User: What is the target, and where does the binder sit on it?

Reply: It is the alpha subunit of integration host factor, a DNA-bending protein from Pseudomonadota. The two-helix minibinder lies against a largely hydrophobic surface of helices and strands.

User: Here are the starting sequences.

Target: MSKTVTKNDLIQVVIDNSTLTRQDAYKLVEDFFDVMTKSLEDGDEVKVSGFGNFILRDKNPRVGRNPKTKEEFPISARRVVSFHTSNLLKEQIKDYKPE

Binder: SSKELRRLRAKAEKYAIEMAREIRKFEKEIEGMSEEEREEFRQAFMIGALYAIIQAIKEVKEEEEAEEQ

Predicted starting complex, target first:
């Protein structure tokens, strides 16, 4: 059984860690994906055009594992994306729980 | 606050652009993926997005703390 981070999980993280309302958090997350989609489309009609639909429209959500808000995020977002996608078939950055 | 929202948007947009650039590097791999592999990639991508947003929040908090000195 696999766990999936959903758009709602992203929104909730914003709410839990900022003073934003749910409405503002929702808009922040929507803007995040809108910017990403437009950035992907700027490439020479790159056939990742379905990626926005891949992530946002054709979601197959499962309950995501809730990592505690601890110092378990050791790398930048750029490195996290590269690391996770490079290790799709193998051990990724794990759900560390060092205390 | 509206100042917090503006700061978070700026950071999140920066990371969204960086993630898009990283995804382009895997373009051939993504297009060749089976449906099962695409689902796993989607899961990894959503984890990356989660971390990007958490990092944006951390950076805004750090900036606000520096301004209070």
């Amino acid at each position: 059984m696999s766990k999936t981070v959903t758009k709602n999980d992203l929104i909730q993280v914003v709410i839990d860690n900022s003073t934003l309302t749910r409405q503002d958090a929702y808009k922040l997350v929507e803007d995040f994906f809108d910017v990403m989609t437009k950035s992907l489309e700027d490439g020479d009609e790159v056939k990742v055009s379905g990626f926005g639909n891949f992530i946002l429209r054709d979601k197959n959500p499962r309950v995501g594992r809730n990592p505690k808000t601890k110092e378990e995020f050791p790398i930048s977002a750029r490195r996290v994306v590269s690391f996770h996608t490079s290790n799709l078939l193998k051990e990724q950055i794990k759900d560390y729980k060092p205390e | 606050s509206s100042k917090e929202l503006r700061r978070l948007r700026a950071k999140a947009e920066k990371y969204a652009i960086e993630m898009a650039r990283e995804i382009r590097k895997f373009e051939k791999e993504i297009e060749g993926m089976s449906e099962e592999e695409r689902e796993e990639f989607r899961q990894a991508f959503m984890i990356g997005a989660l971390y990007a947003i958490i990092q944006a929040i951390k950076e805004v908090k750090e900036e606000e703390e520096a301004e209070e000195q």

How should I read your answers?

Reply: All structures and binding outcomes are computational predictions, not measurements. Mutations are always in the binder, and each mutant is compared with the parent, the best design so far.

User: Does Leu5→Gln + Arg24→Leu + Ala49→Asp improve binding, or is it a liability?

Reply: It's predicted to be a severe liability, with no reliable bound structure. In the parent, Leu5 touches target Leu20, Arg24 hydrogen-bonds to target Ser39's backbone, and Ala49 meets target Phe32. Burying a charge beside that ring may be especially costly.

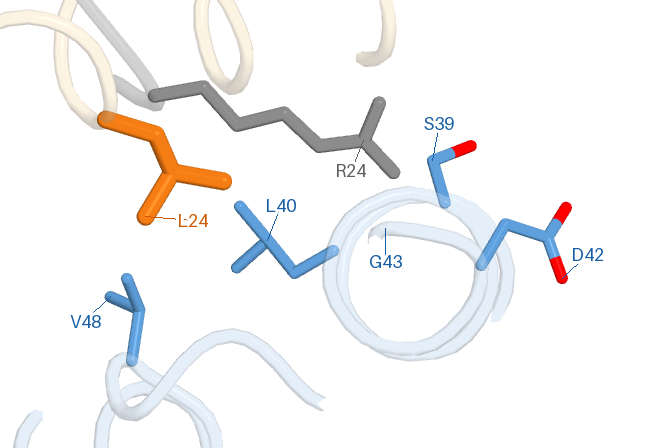
Arg24→Leu is overlaid on the parent's pose near target Ser39 and Leu40, with the old side chain gray, the new one orange and target residues blue. In every panel, a dashed line is a polar contact in that particular model; the text follows the consensus of the predictions, so the two can differ.

User: Does Ile23→Trp + Glu27→Phe + Ile53→Tyr give the target a stronger partner?

Reply: No, a far weaker one is predicted, with no trustworthy pose. The original residues rest against target Leu40, Val46 and Leu10, respectively, where three aromatic rings may not fit.

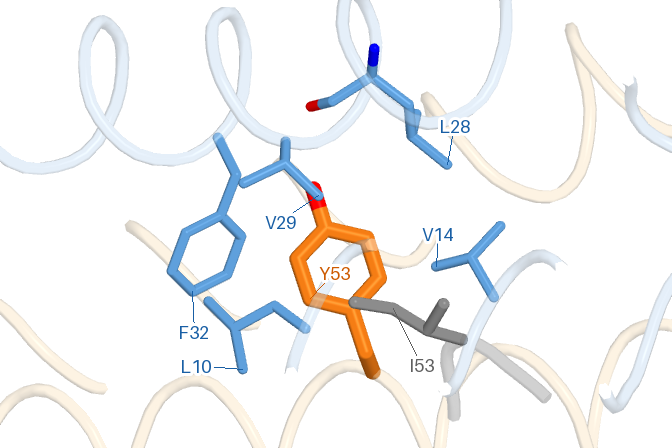
Ile53→Tyr is shown with target Leu10, Val14 and Phe32.

User: Would Ala20→Glu + Arg24→Lys + Phe26→Tyr + Glu31→Met hurt the binder's grip?

Reply: Yes, predicted binding weakens greatly, and the placement becomes uncertain. Phe26 and Glu31 have no consistent contacts here, so suspicion falls on changing Arg24 and on putting a charge where Ala20 nestles against target Ser39 and Leu40.

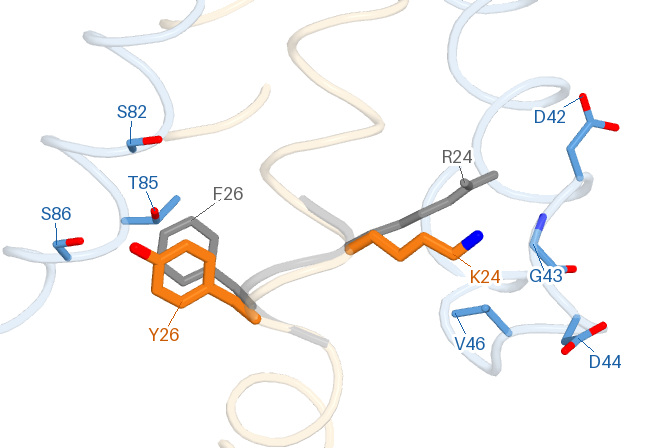
Phe26→Tyr and Arg24→Lys are overlaid on the parent's pose near target Asp44, Val46 and Ser82.

User: Say what Leu5→Phe + Tyr15→Phe + Ile30→Thr + Phe41→Trp does to the interaction.

Reply: It loosens the modelled interaction. Phe5 keeps target Leu20 and Asp24 and adds Lys27 and Leu28, but the binder shifts, and position 41 loses its faint contact with target Phe54. The contacts don't clearly explain the decline.

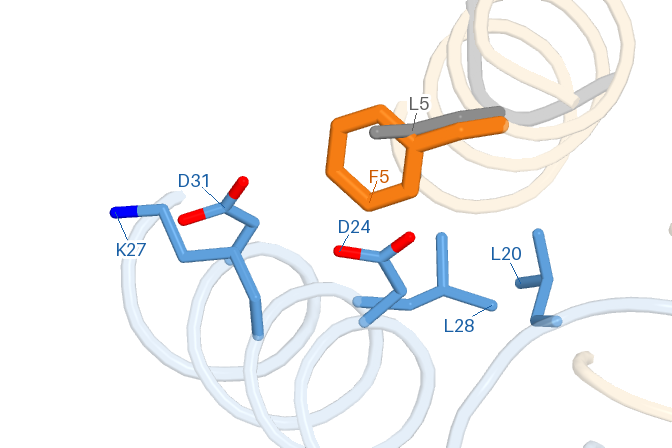
Leu5→Phe is shown near target Leu20, Lys27 and Leu28, with the parent overlaid on the new pose.

User: Does Arg24→Tyr + Glu27→Met + Glu39→Gln + Tyr51→Leu make the binder less effective?

Reply: Yes, far less effective in the prediction, which finds no convincing pose. Glu39 and Tyr51 only graze the target, so the likelier losses are Arg24's backbone hydrogen bond and Glu27's contact with target Val46.

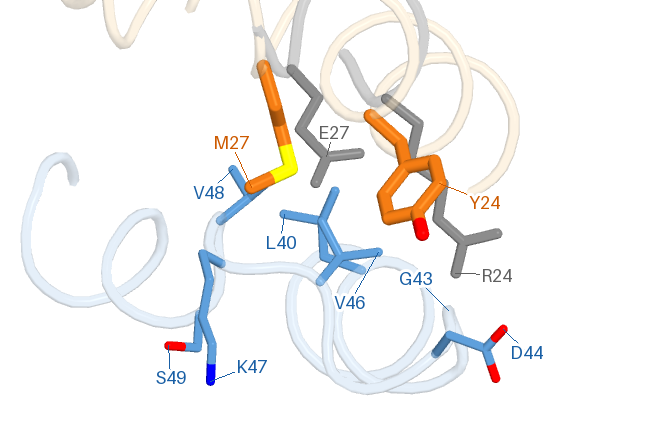
Arg24→Tyr and Glu27→Met are overlaid on the parent's pose near target Leu40, Asp44 and Val46.

User: Is Leu8→Ile + Arg9→Leu + Phe41→Tyr + Ala49→Gly an improvement or a liability?

Reply: A predicted liability. The pose shifts, and although Tyr41 reaches target Val81, Ile8 loses target Leu20 and Leu9 cannot keep the salt bridge to target Asp31. Gly49 largely leaves target Phe32 and may also destabilize its helix.

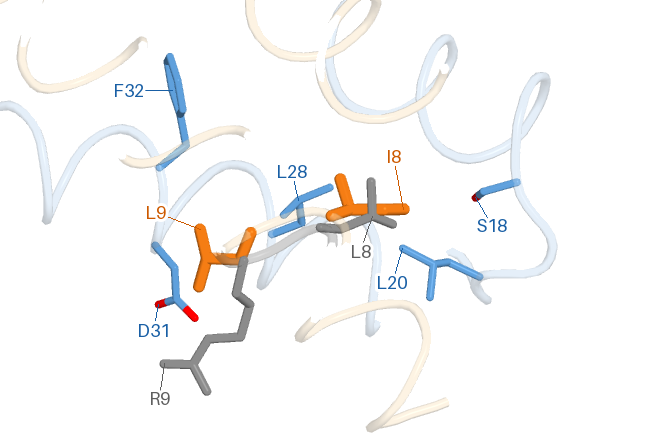
Leu8→Ile and Arg9→Leu are shown near target Leu20, Leu28 and Asp31, with the parent overlaid on the new pose.

User: Does the target get a stronger partner from Leu5→Trp + Ala12→His + Ile23→Val + Gln43→Trp?

Reply: No, a much weaker one is expected, with no dependable bound structure. Larger residues at 5 and 12 could crowd the target around Leu20 and Leu28, while the shorter Val23 may fall short of target Leu40.

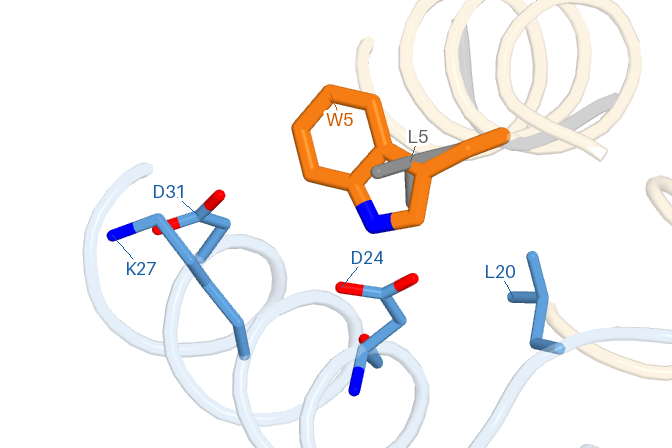
Leu5→Trp is overlaid on the parent's pose near target Leu20, Asp24 and Lys27.

User: Would Phe45→Val + Gln55→Leu + Ile57→Leu hurt the grip?

Reply: No, it is predicted to improve it, and this mutant becomes the parent. Gln55 has no regular partner, whereas Leu55 packs against target Phe51, Leu89 and Ile93. Leu57 adds target Val13 to Val14 and Asn17. Val45 keeps target Met36, trading Phe33 and Phe51 for Phe54. Broader hydrophobic burial plausibly helps, though no mutation is isolated.

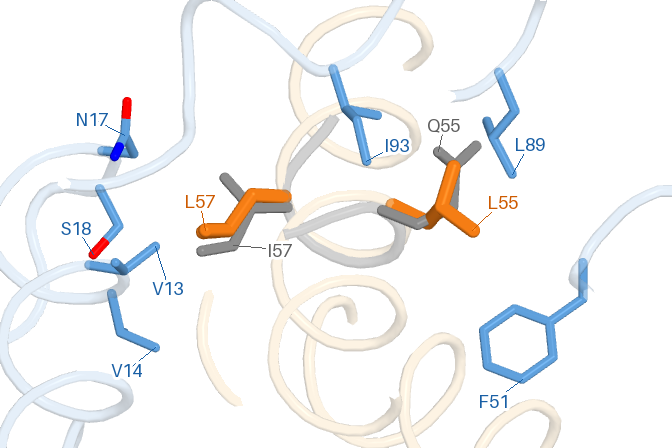
Ile57→Leu and Gln55→Leu are shown near target Val13, Phe51 and Ile93, with the earlier binder overlaid on the new pose.

User: What does Ala16→Gln + Phe26→Leu + Ala49→Gly + Leu55→Phe do to the interaction?

Reply: It loosens it greatly in the model. Phe26 lies along target Phe54, Ile55 and Leu56 in this parent, but Leu26 hardly reaches that strand. Gly49 largely gives up target Phe32 and Phe33. Gln16 hydrogen-bonds to target Phe32's backbone but loses Met36, while Phe55 keeps the same partners. Lost packing probably dominates.

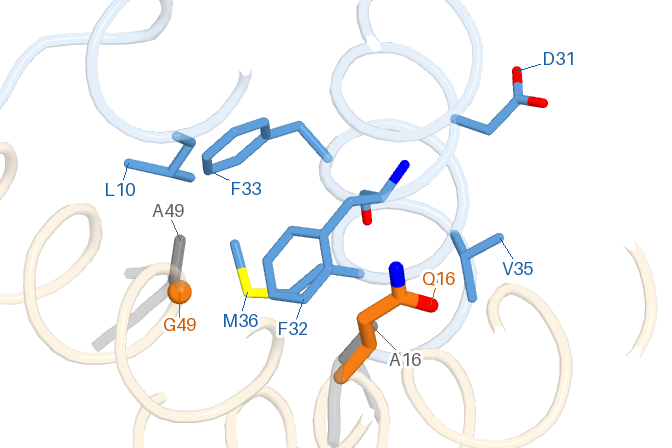
Ala16→Gln and Ala49→Gly are shown with target Phe32, Phe33 and Met36.

User: Does Tyr15→Ala + Met19→Gly + Glu29→Asp render the binder less effective?

Reply: Yes, much less by prediction, and no credible pose emerges. Tyr15 covers target Val48 and Phe51, Met19 meets target Met36, Phe51 and Phe54, and Glu29 touches target Leu56. Shortening all three likely hollows out the interface.

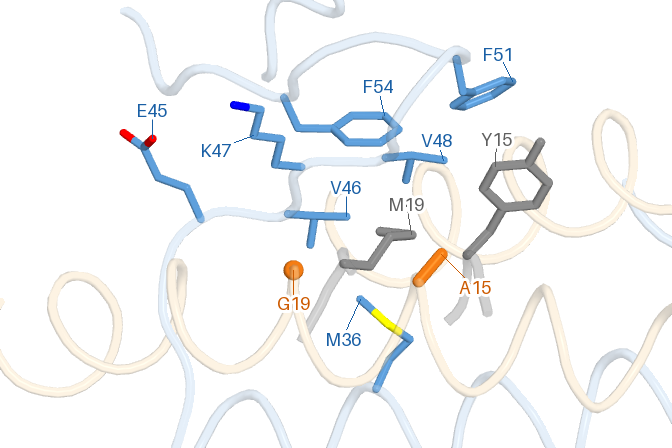
Met19→Gly and Tyr15→Ala are shown with target Met36, Val48, Phe51 and Phe54.

User: Does Arg9→Leu + Phe26→Tyr + Tyr51→Met + Ile54→Leu help or harm binding?

Reply: Neither; it's predicted to be about neutral, so the parent stays. Leu9 loses the salt bridge to target Asp31, and Met51 the hydrogen bond to target Lys97. Tyr26 gains one to target Phe54's backbone, and Leu54 adds target Val13. These may cancel out.

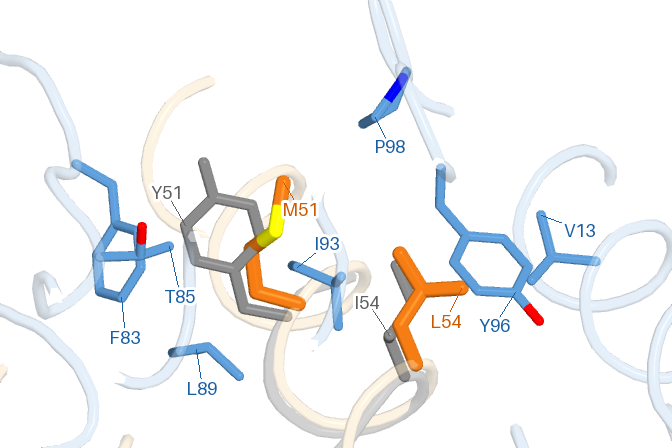
Tyr51→Met and Ile54→Leu are shown with target Val13, Phe83, Ile93 and Tyr96.

User: Does Phe26→Ser + Phe41→His + Leu57→Met + Lys58→Ala make a stronger partner?

Reply: No, a weaker one is predicted. Ser26 loses target Ile55 and Leu56, and His41 loses target Phe54. Met57 keeps its partners and Lys58 has little contact to lose, so the strands probably miss the two hydrophobic rings.

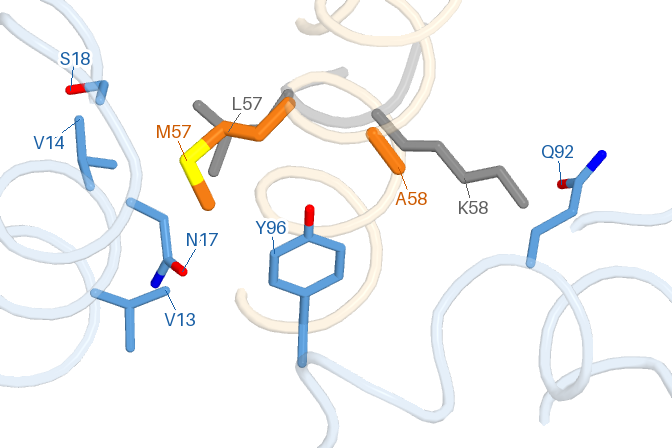
Leu57→Met and Lys58→Ala are shown with target Val13, Asn17, Gln92 and Tyr96.

User: Would Ile17→Arg + Glu22→Gln + Ile47→Glu + Lys61→Arg weaken the grip?

Reply: No, the computed grip improves, making this the parent. Arg17 gives up target Val35 but forms a salt bridge with Asp44. Gln22, whose amide can donate hydrogen bonds, engages the backbone of target Gly52 and Phe54. Arg61 hydrogen-bonds to target Tyr96, while position 47 stays peripheral. Better polar pairing is a plausible reason.

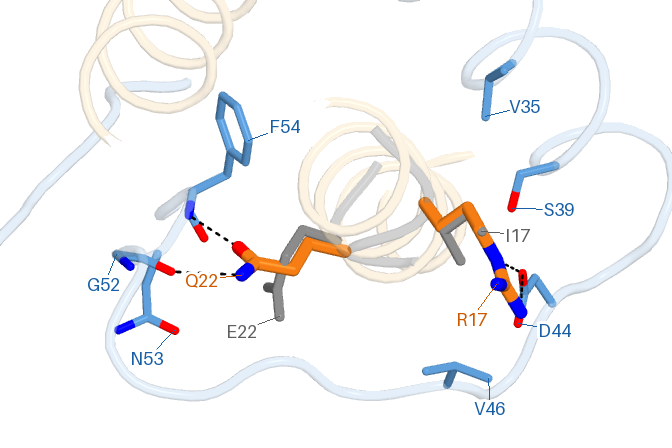
Ile17→Arg and Glu22→Gln are shown with target Asp44, Gly52 and Phe54.

User: What does Glu13→Arg + Gln43→Arg + Tyr51→Met + Ile54→Leu do to the interaction?

Reply: It tightens the predicted interaction and is carried forward. Arg13 replaces a negative charge near target Asp31 and takes over that salt bridge from Arg9. Arg43 settles against target Thr4. Met51 gains target Phe51 but loses Leu89 and Lys90, and Leu54 keeps its partners. Those last two mutations also appear in the neutral mutant, hinting that the arginines matter, though the backgrounds differ.

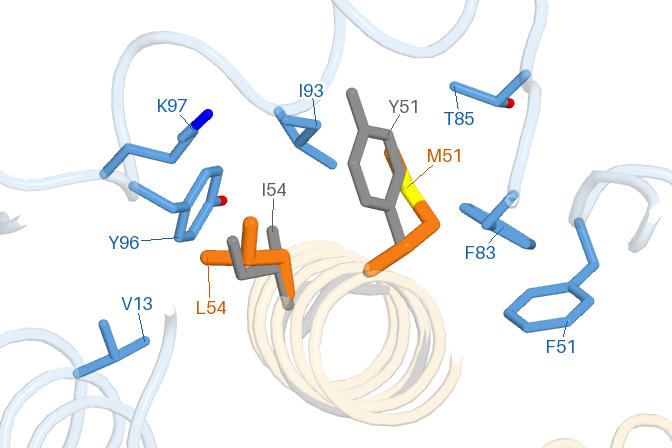
Tyr51→Met and Ile54→Leu are shown with target Phe51, Phe83, Ile93 and Tyr96.

User: Does Arg13→Lys + Met19→Tyr + Arg21→Asp + Leu57→His make the binder less effective?

Reply: Yes, it is expected to be far less effective. Lys13 drops the bridge to target Asp31, though Arg9 resumes it. Asp21 loses target Glu45 and Lys47, and His57 leaves target Val13, Val14, Asn17 and Tyr96 for Ser18. Tyr19 adds target Phe83, but its bulk may strain the fit.

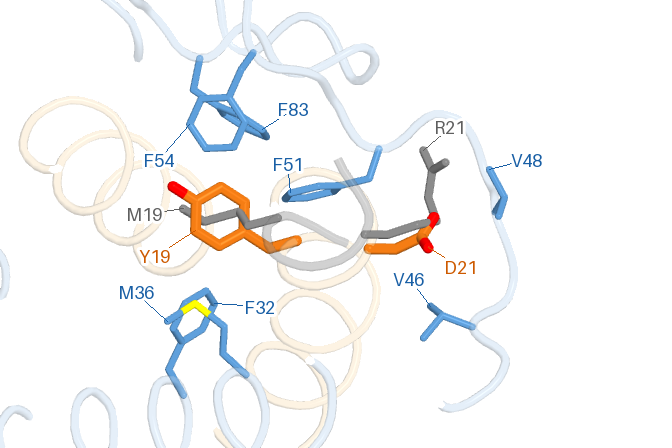
Met19→Tyr and Arg21→Asp are shown with target Met36, Val46, Phe51 and Phe83.

User: Does Arg21→Met + Arg24→Lys + Glu36→Gln + Glu47→Met improve binding, or is it a liability?

Reply: It's a major predicted liability. Arg24 hydrogen-bonds to the backbone of target Ser39 and Asp44 and forms a salt bridge with Glu45. Lys24 swaps these for a backbone bond to target Leu40, and Arg17's bridge also disappears. Met21 removes a positive charge beside target Glu45, while positions 36 and 47 change little. Lysine apparently cannot reproduce arginine's network.

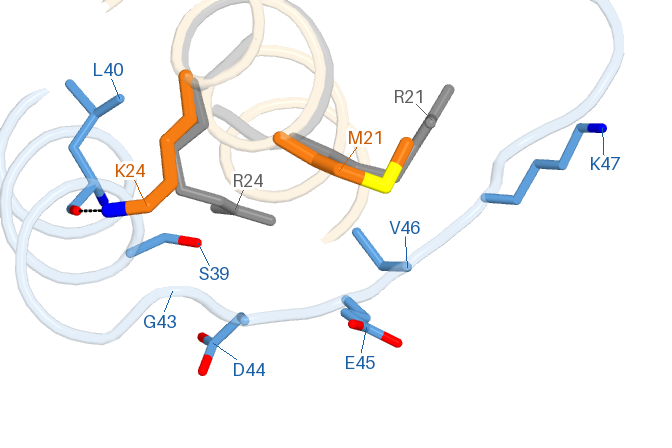
Arg24→Lys and Arg21→Met are shown with target Ser39, Leu40, Asp44 and Glu45.

User: Which design is best overall?

Reply: The current parent, which combines the three sets of mutations carried forward. Its interface is confidently modelled, and its predicted binding is far better than the starting design's.

Final binder: SSKELRRLRAKARKYAREMARQIRKFEKEIEGMSEEEREEFRRAVMEGALMAILLALKEVREEEEAEEQ

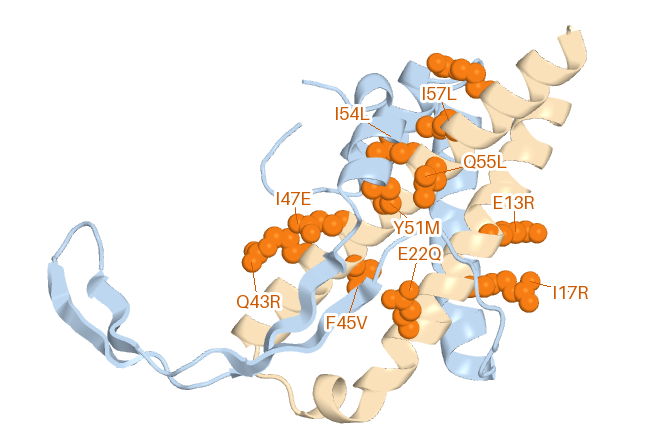
The final complex shows the target in pale blue and the binder in pale orange, with side chains that differ from the start as orange spheres.

User: What does this target want from a binder?

Reply: The predictions favor a snug hydrophobic core with matched polar edges, though grouped mutations leave individual contributions uncertain. In the core, that means small alanines at binder positions 16, 20 and 49, Tyr15 and Met19 against target Phe51, and an aromatic ring at 26 along the target's strand. Leucines at 55 and 57 suit the patches around target Ile93 and Val13.

At the edges, they favor binder Arg13, Arg17 and Arg24 facing target Asp31, Asp44 and Glu45, and Gln22 bonding to exposed backbone. They disfavor buried charges, glycine at packed helical positions, extra bulk at 5, 23 or 53, and replacing Arg24, even with lysine.